Varying an antibody Fv against a ribonuclease P protein

The starting design was an antibody Fv with no settled place on its target: the prediction could not position it with confidence. The target was the protein component of ribonuclease P from Zavarzinella. Structures and outcomes here are all computed, so each verdict reflects a predicted interface and never an experiment.

Target sequence: MPRFRPYEHLRRAADFQAVYDRRRSAANGILVVYARENGMAYSRVGLSVSKKFGSAVRRNRIRRLLREAYRLSKEELPTGYDFVLVPRPRDDYALGDIRESLGKLVKQAVKKIEKDAQEPKPAEEPT

Starting design: VH: EVQLQQSGAELVKPGASVKLSCTASGFPSGAYDMHWVKQRPEKGLEWIGRIIMGYGSIKYDPKFQDKATITADTSSNTAYLQLSSLTSEDTAVYYCAGSRTVDKVYWGQGTTLTVSS VL: DIQMTQSPASLSASVGETVTITCRASGNVYSRLAWYQQKQGKSPQLLVYNANSLADGVPSRFSGSGSGTQYSLKINSLQPEDFGSYYCQHDLVYPLTFGGGTKLEIK

Modelled complex:
């Protein structure tokens, strides 16, 4: 079974900012995934859950669901990236839907990063 | 079952280039890492670099960055190691090693490269 | 870069003995440390991952231990098939360096 070790968590504000500053992301109606190369032989993940989601209990439930989706999916995901997961507000979240979105969006974001290495730098990332 | 099959032994002259190959079969769909490792007699194992198959992300040990070029053909699940400006220091066995998780690493049989005038 | 210093470089032992090989990292590798066995003329094989977890099919006489910068591979009750070379490798940050190796020979 895949493990989710403490060092695989993105915790420092500077690390989150570095991911955002890389300006490579993908999104759908469930989730936004930001990505950045990290120079490590493993990936790390951080969660950004807005206070507008409600109480601390509700936000912690969403965080736990996102962590579980990542843990179950990480063997299918590429290594060597820092990811930040930002859930979009919704009435409900199903683990399977989160996992499917995570897989698709990570693939999209990482492919954008790898295209940067092969092509001239874009002038500005779309928003 | 996962299997890695490497190309055959090479005998080449100094100054030439060579392209070694490693074809994987049996990996589940999704990304996996393919590593290249050099082993000279009496020198042990040296990590050269790795490519993420399917995504194309490449990392090198800096000491090989000007010697080695790693590429891949995703449609054939084949990774390549090109070595340029060959010298006697490049005489070695070269292994590929494939991995999706830390608990399972699959090795090719090795390719012997001999650089001889 | 993290350098791996492995000792001893060579070791002679008799069948039935217990041997320990050590690996020191120049920086903390957070137990992201693998041990490989390589028999003469063959490809390396994974023995231990994450410092102390045995790969599938590895006999229980092998064990890994350590944390931080200090790691060890222990072989209890050495068997004839255990002779060969042993390498540690970290997989924390690139480059993924190997230790220099330990050649284990029959006494």
């Amino acid at each position: 079974m895949p493990r989710f070790r403490p060092y695989e968590h993105l915790r420092r504000a500077a690390d989150f900012q570095a991911v955002y500053d890389r300006r490579r992301s993908a999104a759908n109606g469930i989730l936004v995934v930001y990505a950045r190369e990290n120079g490590m032989a493993y990936s790390r993940v951080g969660l950004s859950v807005s206070k507008k989601f409600g109480s601390a209990v509700r936000r912690n439930r969403i965080r736990r669901l996102l962590r579980e989706a990542y843990r179950l999916s990480k063997e299918e995901l590429p290594t060597g990236y820092d990811f930040v997961l930002v859930p979009r507000p919704r009435d409900d979240y199903a683990l399977g839907d989160i996992r499917e979105s995570l897989g698709k969006l990570v693939k999209q974001a990482v492919k954008k990063i790898e295209k940067d290495a092969q092509e001239p730098k874009p002038a500005e990332e779309p928003t | 079952e996962v299997q890695l099959q490497q190309s055959g032994a090479e005998l080449v002259k100094p100054g030439a280039s060579v392209k070694l190959s490693c074809t994987a079969s049996g990996f589940p769909s999704g990304a996996y890492d393919m590593h290249w490792v050099k082993q000279r007699p009496e020198k042990g194992l040296e990590w050269i670099g790795r490519i993420i198959m399917g995504y194309g992300s490449i990392k090198y040990d800096p000491k090989f960055q000007d010697k080695a070029t790693i590429t891949a053909d995703t449609s054939s699940n084949t990774a390549y190691l090109q070595l340029s400006s060959l010298t006697s220091e490049d005489t070695a066995v070269y292994y590929c090693a494939g991995s999706r998780t830390v608990d399972k690493v699959y090795w090719g049989q090795g390719t012997t490269l001999t650089v001889s005038s | 870069d993290i350098q791996m210093t492995q000792s001893p470089a060579s070791l002679s032992a008799s069948v039935g003995e217990t041997v320990t090989i050590t690996c020191r990292a120049s920086g903390n590798v957070y137990s992201r440390l693998a041990w490989y066995q390589q028999k003469q003329g063959k490809s390396p094989q994974l023995l231990v991952y994450n410092a102390n977890s045995l790969a599938d099919g590895v006999p229980s006489r092998f064990s890994g231990s350590g944390s931080g910068t200090q790691y060890s591979l222990k072989i209890n009750s050495l068997q004839p098939e255990d002779f060969g070379s042993y390498y540690c490798q970290h997989d924390l940050v690139y480059p993924l360096t190997f230790g220099g190796g330990t050649k284990l020979e029959i006494k």

Binder residues carry H: for the heavy chain or L: for the light, and residues without a prefix belong to the target. Numbering runs sequentially along each chain. Each variant was made from, and compared with, the best design so far.

1. L:D91T + L:L96F scored below the starting design. Both changes lay in CDR-L3, one removing a negative charge and the other adding an aromatic ring. Neither design could be placed reliably, so no contacts explained the drop, and the start was kept.

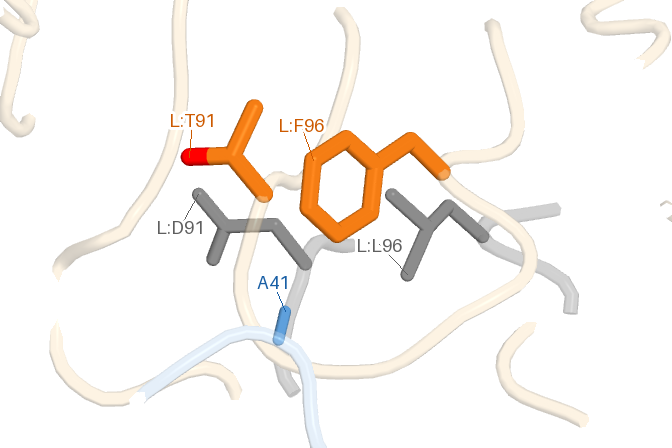
L:D91T + L:L96F near Ala41, with old side chains in gray, new ones in orange and target residues in blue. These views use one predicted model apiece and draw its polar contacts as dashes; the discussion ignores those that don't recur across predictions.

2. H:A31K scored far above the starting design and became the best design so far. With this one change in CDR-H1, the Fv took up a defined position, with H:Lys31 lying against Glu76. A long, positively charged side chain plausibly suited the acidic helical patch of Glu75 and Glu76 better than alanine's methyl group, although the modelled contact was packing rather than a salt bridge.

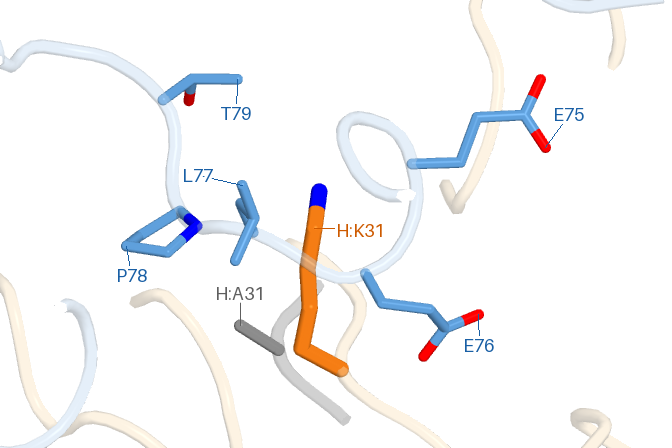
H:A31K beside Glu75, Glu76, Leu77, Pro78 and Thr79.

3. L:Y30V + L:D91N was predicted to be advantageous, and both changes were carried forward. In CDR-L1, L:Val30 nestled against Tyr7, whereas the larger tyrosine had found no consistent partner. L:Asn91 only grazed Ala41, as the aspartate had. The heavy chain also gained hydrogen bonds from H:Ser29 to Glu76 and from H:Tyr55 to that residue's backbone, and a salt bridge from H:Arg100 to Glu75. The whole Fv seemed better seated, but neither change could be credited alone.

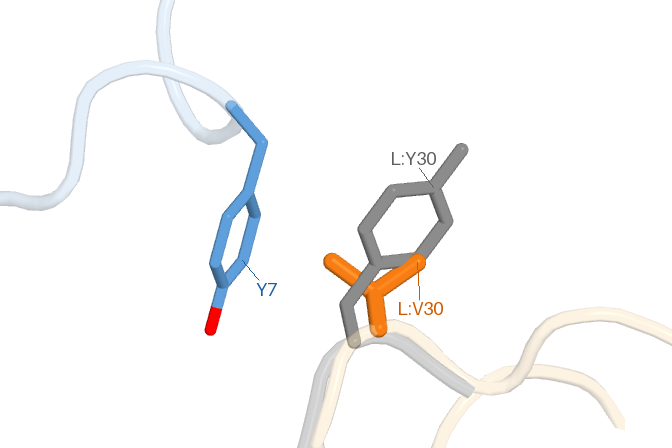
L:Y30V next to Tyr7.

4. L:Y94R scored far below the best design so far. In CDR-L3, L:Tyr94 had lain across the loop of Gly39, Met40 and Ala41, with a main-chain hydrogen bond to Gly39. With arginine, the binding mode became uncertain. A charged side chain was probably a poor match for this largely nonpolar stretch.

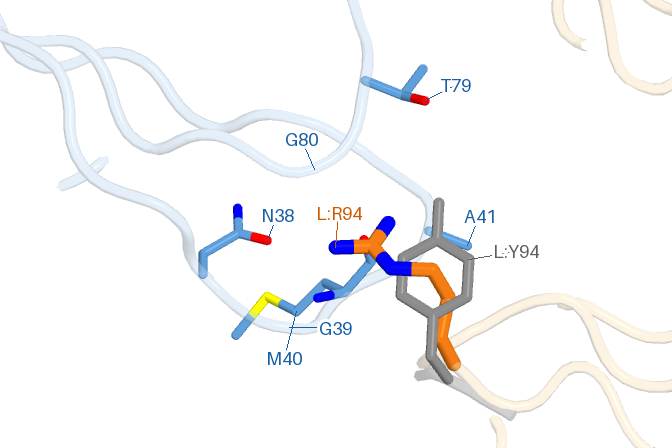
L:Y94R, overlaid on the earlier pose, with Asn38, Gly39, Met40, Ala41, Thr79 and Gly80.

5. L:V93T was predicted to be tolerated, scoring about level, and was not kept. L:Val93 had rested on Met40, while the similarly shaped but more polar threonine only brushed Gly39, Met40 and Ala41. Close packing at this CDR-L3 position apparently mattered little.

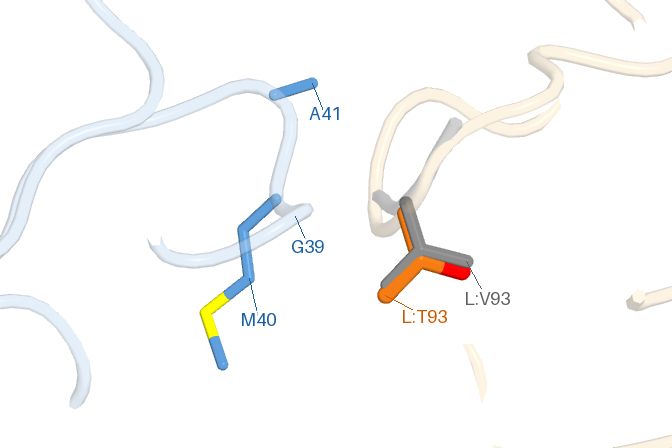
L:V93T alongside Gly39, Met40 and Ala41.

6. H:I52L + L:L96T was predicted to be severely damaging. Locally, little moved: H:Leu52 in CDR-H2 still sat on Pro78, and L:Thr96 stayed at the fringe of Ala41. Elsewhere, H:Lys31 lost its packing on Glu76 and its hydrogen bond to the Leu77 backbone, and approached the like-charged Lys107. H:Ser57 lost its bond to Glu114, while H:Asp33 gained one to Thr79. This suggested a disturbed heavy-chain fit, which either change might have caused.

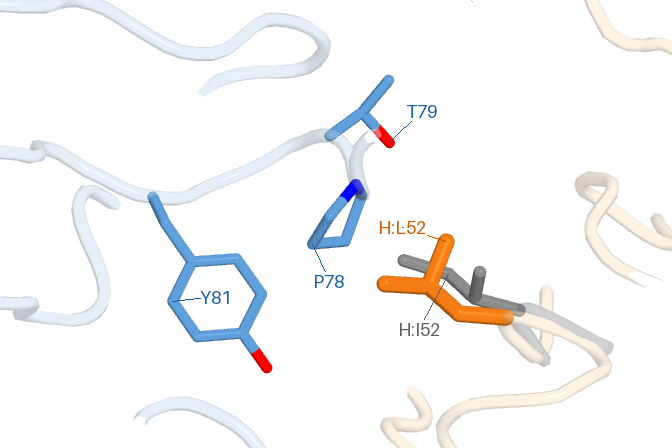
H:I52L near Pro78, Thr79 and Tyr81.

7. H:S29N scored below the best design so far. Asparagine kept the serine's hydrogen bond from CDR-H1 to Glu76, but the bond between H:Ser57 and Glu114 disappeared. The larger side chain may have nudged the heavy chain enough to cost a contact in another loop.

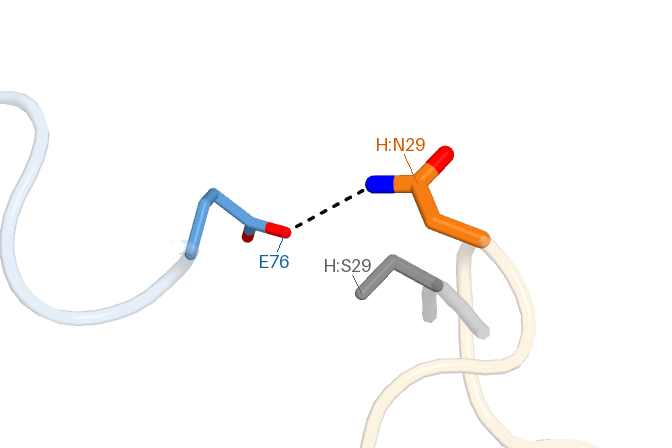
H:S29N beside Glu76.

8. L:L96P was predicted to be damaging. L:Leu96 had made only a glancing contact with Ala41, and proline made no consistent one. So small a loss hardly explained the result. Proline's constrained backbone may have altered CDR-L3, or leucine may have helped support the loop.

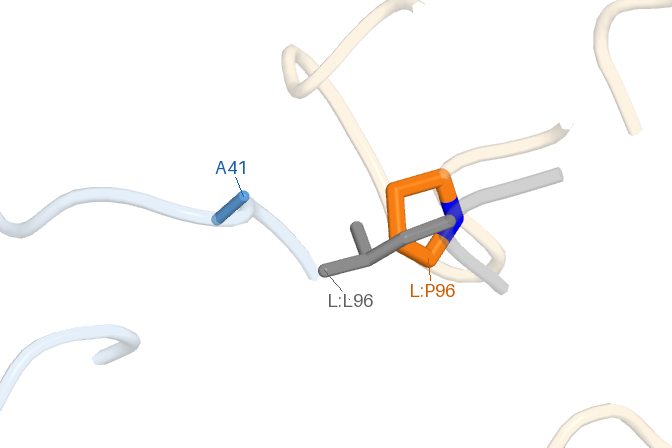
L:L96P near Ala41.

9. H:S57N scored far below the best design so far. The contacts did not show why: asparagine kept the serine's hydrogen bonds from CDR-H2 to Tyr81 and Glu114, kept its packing on Glu114, and added packing on Tyr81. Space between these strand and helix residues may have been tight, but in any case more contact did not mean a better design.

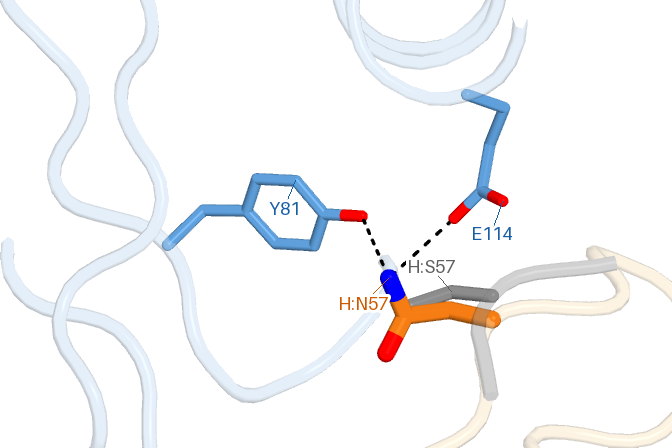
H:S57N with Tyr81 and Glu114.

10. L:R32S was predicted to be highly damaging. From CDR-L1, L:Arg32 had hydrogen-bonded to Tyr7 and lain against both Tyr7 and Tyr42. With serine, the Fv could no longer be placed reliably. Arginine's long chain and flat guanidinium group suit aromatic neighbours, and serine presumably lacked the reach to replace them.

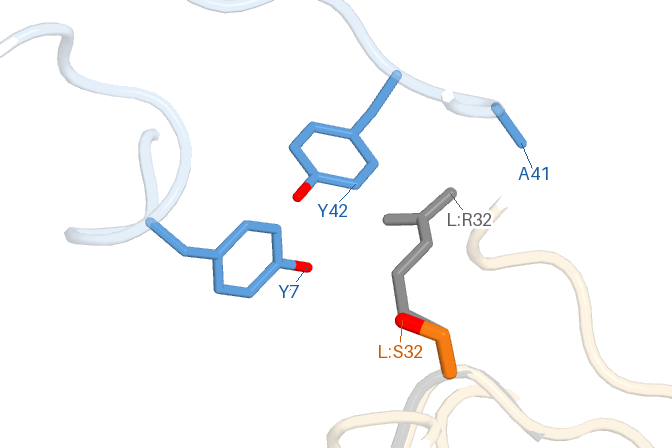
L:R32S, overlaid on the earlier pose, with Tyr7, Ala41 and Tyr42.

11. H:D33E scored above the best design so far and replaced it. H:Asp33 in CDR-H1 had only skimmed Thr79, whereas glutamate formed a hydrogen bond to it. The extra methylene probably brought the same charge within comfortable reach. H:Lys31 also gained a bond to the Glu75 backbone, although H:Ser57 stopped packing against Glu114.

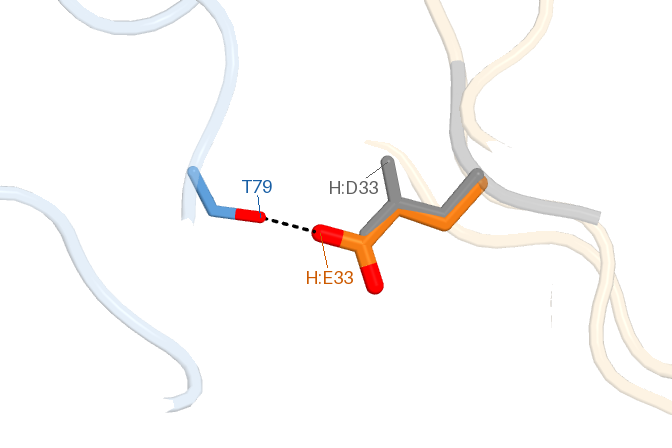
H:D33E next to Thr79.

12. L:V93T, now on the H:Glu33 background, scored about the same as the best design so far, and valine stayed. This time threonine rested on Met40 just as valine did. The two similar results suggested that the position was indifferent to a hydroxyl in place of a methyl.

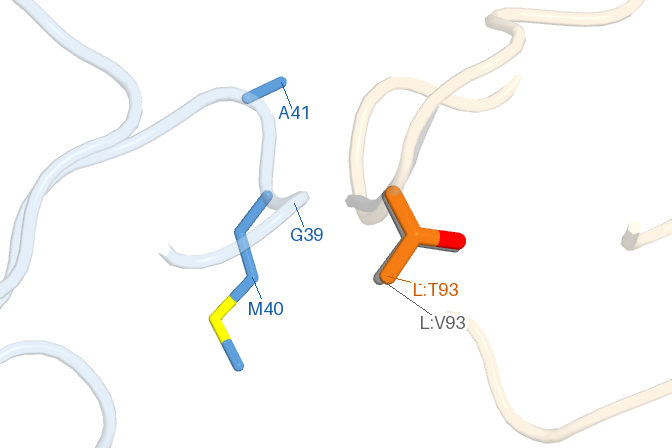
L:V93T beside Gly39, Met40 and Ala41.

13. L:R32I scored far below the best design so far. Arginine's contacts with Tyr7 and Tyr42 gave way to another uncertain binding mode. Since hydrophobic isoleucine did not substitute any more than small, polar serine had, the site probably needed arginine's combination of length, flatness and hydrogen bonding.

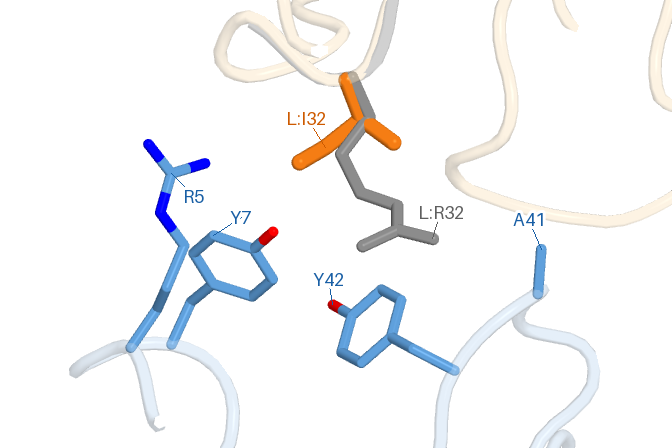
L:R32I, overlaid on the earlier pose, with Arg5, Tyr7, Ala41 and Tyr42.

14. H:D103E + L:L92Q + L:Y94L was predicted to be advantageous, and all three changes were carried forward. In CDR-L3, L:Gln92 kept leucine's main-chain bond to Ala41 and its packing on Tyr42, and added a hydrogen bond to Tyr42. L:Leu94 kept the main-chain bond to Gly39 but packed only against Ala41. Neither acid at H:103, in CDR-H3, engaged the target consistently. Elsewhere, H:Tyr55 gained packing on Leu77 and H:Ser57 regained it on Glu114, while L:Val93 eased off Met40. H:Lys31 lost its bonds to the Glu75 and Leu77 backbones and drew near Lys107. The glutamine's new bond was a plausible contributor, but no variant isolated it.

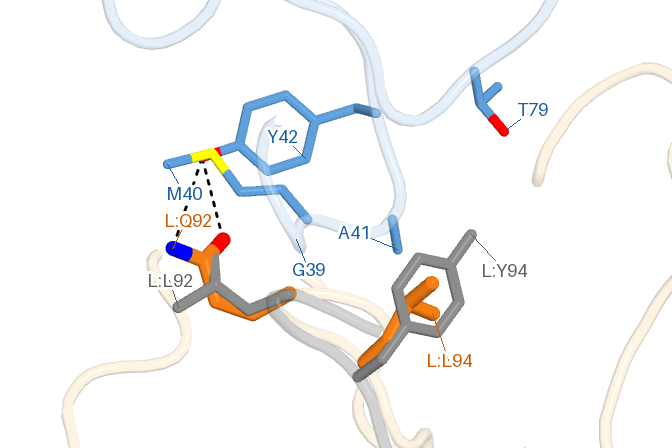
L:L92Q + L:Y94L along Gly39, Met40, Ala41, Tyr42 and Thr79.

15. H:Y55G was predicted to be severely damaging. From CDR-H2, H:Tyr55 had bonded to the Glu76 backbone and packed against Leu77, Pro78, Lys107 and Val110, spanning a loop and a helix. Glycine held none of these contacts, the Fv shifted, and H:Ser29 and H:Lys31 both let go of Glu76. The tyrosine appeared to anchor this side of the interface.

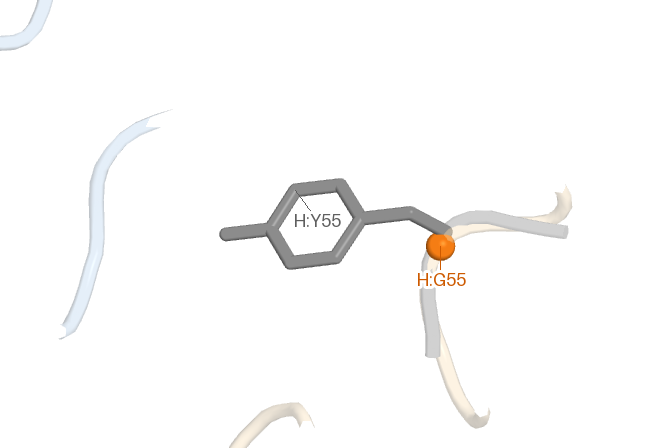
H:Y55G, with the old binder overlaid on the new pose and no target residue close enough to draw.

16. H:Y55D + L:V93I + L:L94V scored far below the best design so far. No reliable binding mode remained. Aspartate put a short, charged group where the ring had covered largely nonpolar surface, making it the likeliest cause given the glycine result. The two CDR-L3 changes beside the Gly39 to Ala41 loop could also have contributed.

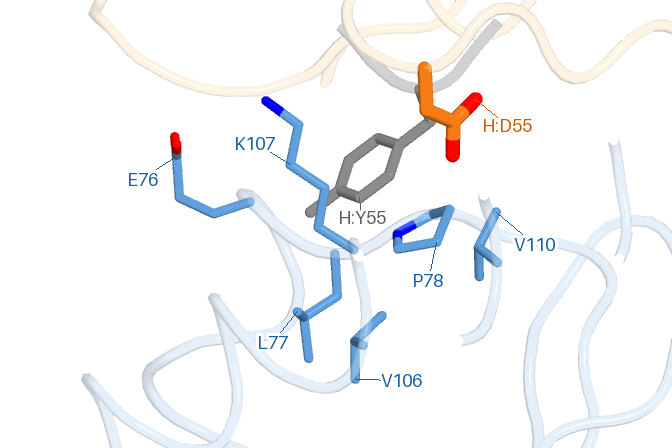
H:Y55D, overlaid on the earlier pose, with Glu76, Leu77, Pro78, Val106, Lys107 and Val110.

17. H:Y55L + L:L94Y was predicted to be strongly damaging. L:Tyr94 recovered its broad contact with Gly39, Met40 and Ala41. H:Leu55, however, touched Val110 and Glu114, giving up Leu77, Pro78, Lys107 and the bond to the Glu76 backbone. H:Ser29 lost its bond to Glu76, H:Ile52 came off Pro78 and Thr79, and H:Glu103 approached the like-charged Glu75. Because L:Tyr94 had served in earlier best designs, H:Leu55 was the likelier cause, suggesting that hydrophobicity alone could not replace the tyrosine.

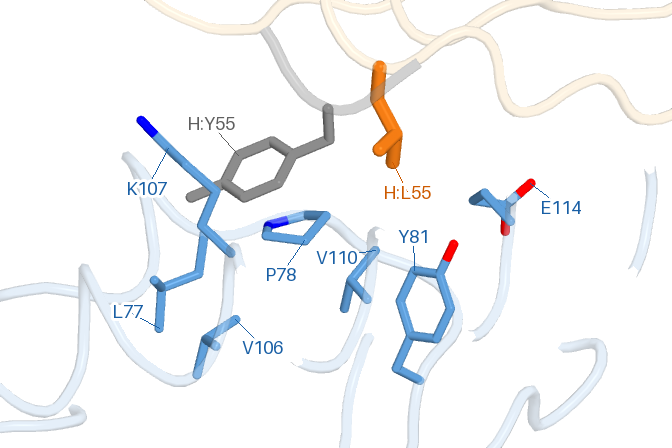
H:Y55L among Leu77, Pro78, Tyr81, Val106, Lys107, Val110 and Glu114.

The best design overall was variant 14, which scored far above the start and had a confidently predicted interface. It carried H:A31K + H:D33E + H:D103E + L:Y30V + L:D91N + L:L92Q + L:Y94L.

Final design: VH: EVQLQQSGAELVKPGASVKLSCTASGFPSGKYEMHWVKQRPEKGLEWIGRIIMGYGSIKYDPKFQDKATITADTSSNTAYLQLSSLTSEDTAVYYCAGSRTVEKVYWGQGTTLTVSS VL: DIQMTQSPASLSASVGETVTITCRASGNVVSRLAWYQQKQGKSPQLLVYNANSLADGVPSRFSGSGSGTQYSLKINSLQPEDFGSYYCQHNQVLPLTFGGGTKLEIK

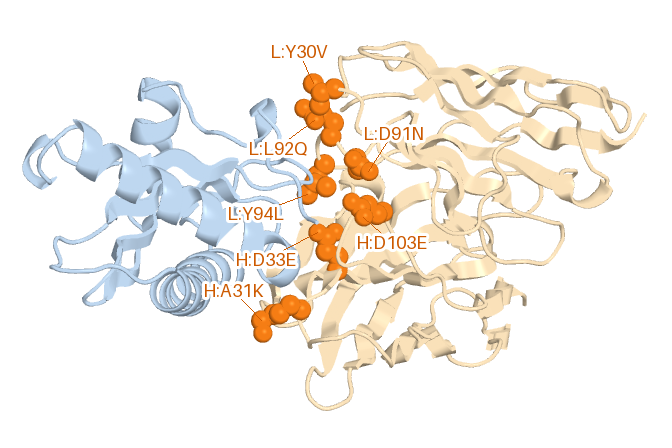
The final complex, with the target in pale blue, the binder in pale orange and side chains that differ from the start as orange spheres.

The predictions favored a binder that held two patches of this target. The heavy chain covered Glu75 to Thr79 and the nearby helix, with tyrosine at H:55 supplying both a broad ring and a hydrogen bond. Basic side chains suited the acidic pair: H:Lys31 lay against Glu76, and H:Arg100, never varied, formed salt bridges with Glu75 and Glu76. Glutamate at H:33 reached Thr79, isoleucine at H:52 packed on Pro78 and Thr79, and small serines were preferred at H:29, facing Glu76, and H:57, facing Tyr81 and Glu114.

On the light chain, the predictions favored arginine at L:32 against Tyr7 and Tyr42, and a CDR-L3 whose main chain bonded to Gly39 and Ala41. Leucine or tyrosine fitted at L:94, and valine or threonine at L:93. L:Val30 on Tyr7 and L:Gln92 on Tyr42 also looked suitable, though both arrived with other changes. The predictions argued against replacing H:Tyr55 or L:Arg32 with smaller residues, enlarging either serine to asparagine, and placing arginine at L:94 or proline at L:96.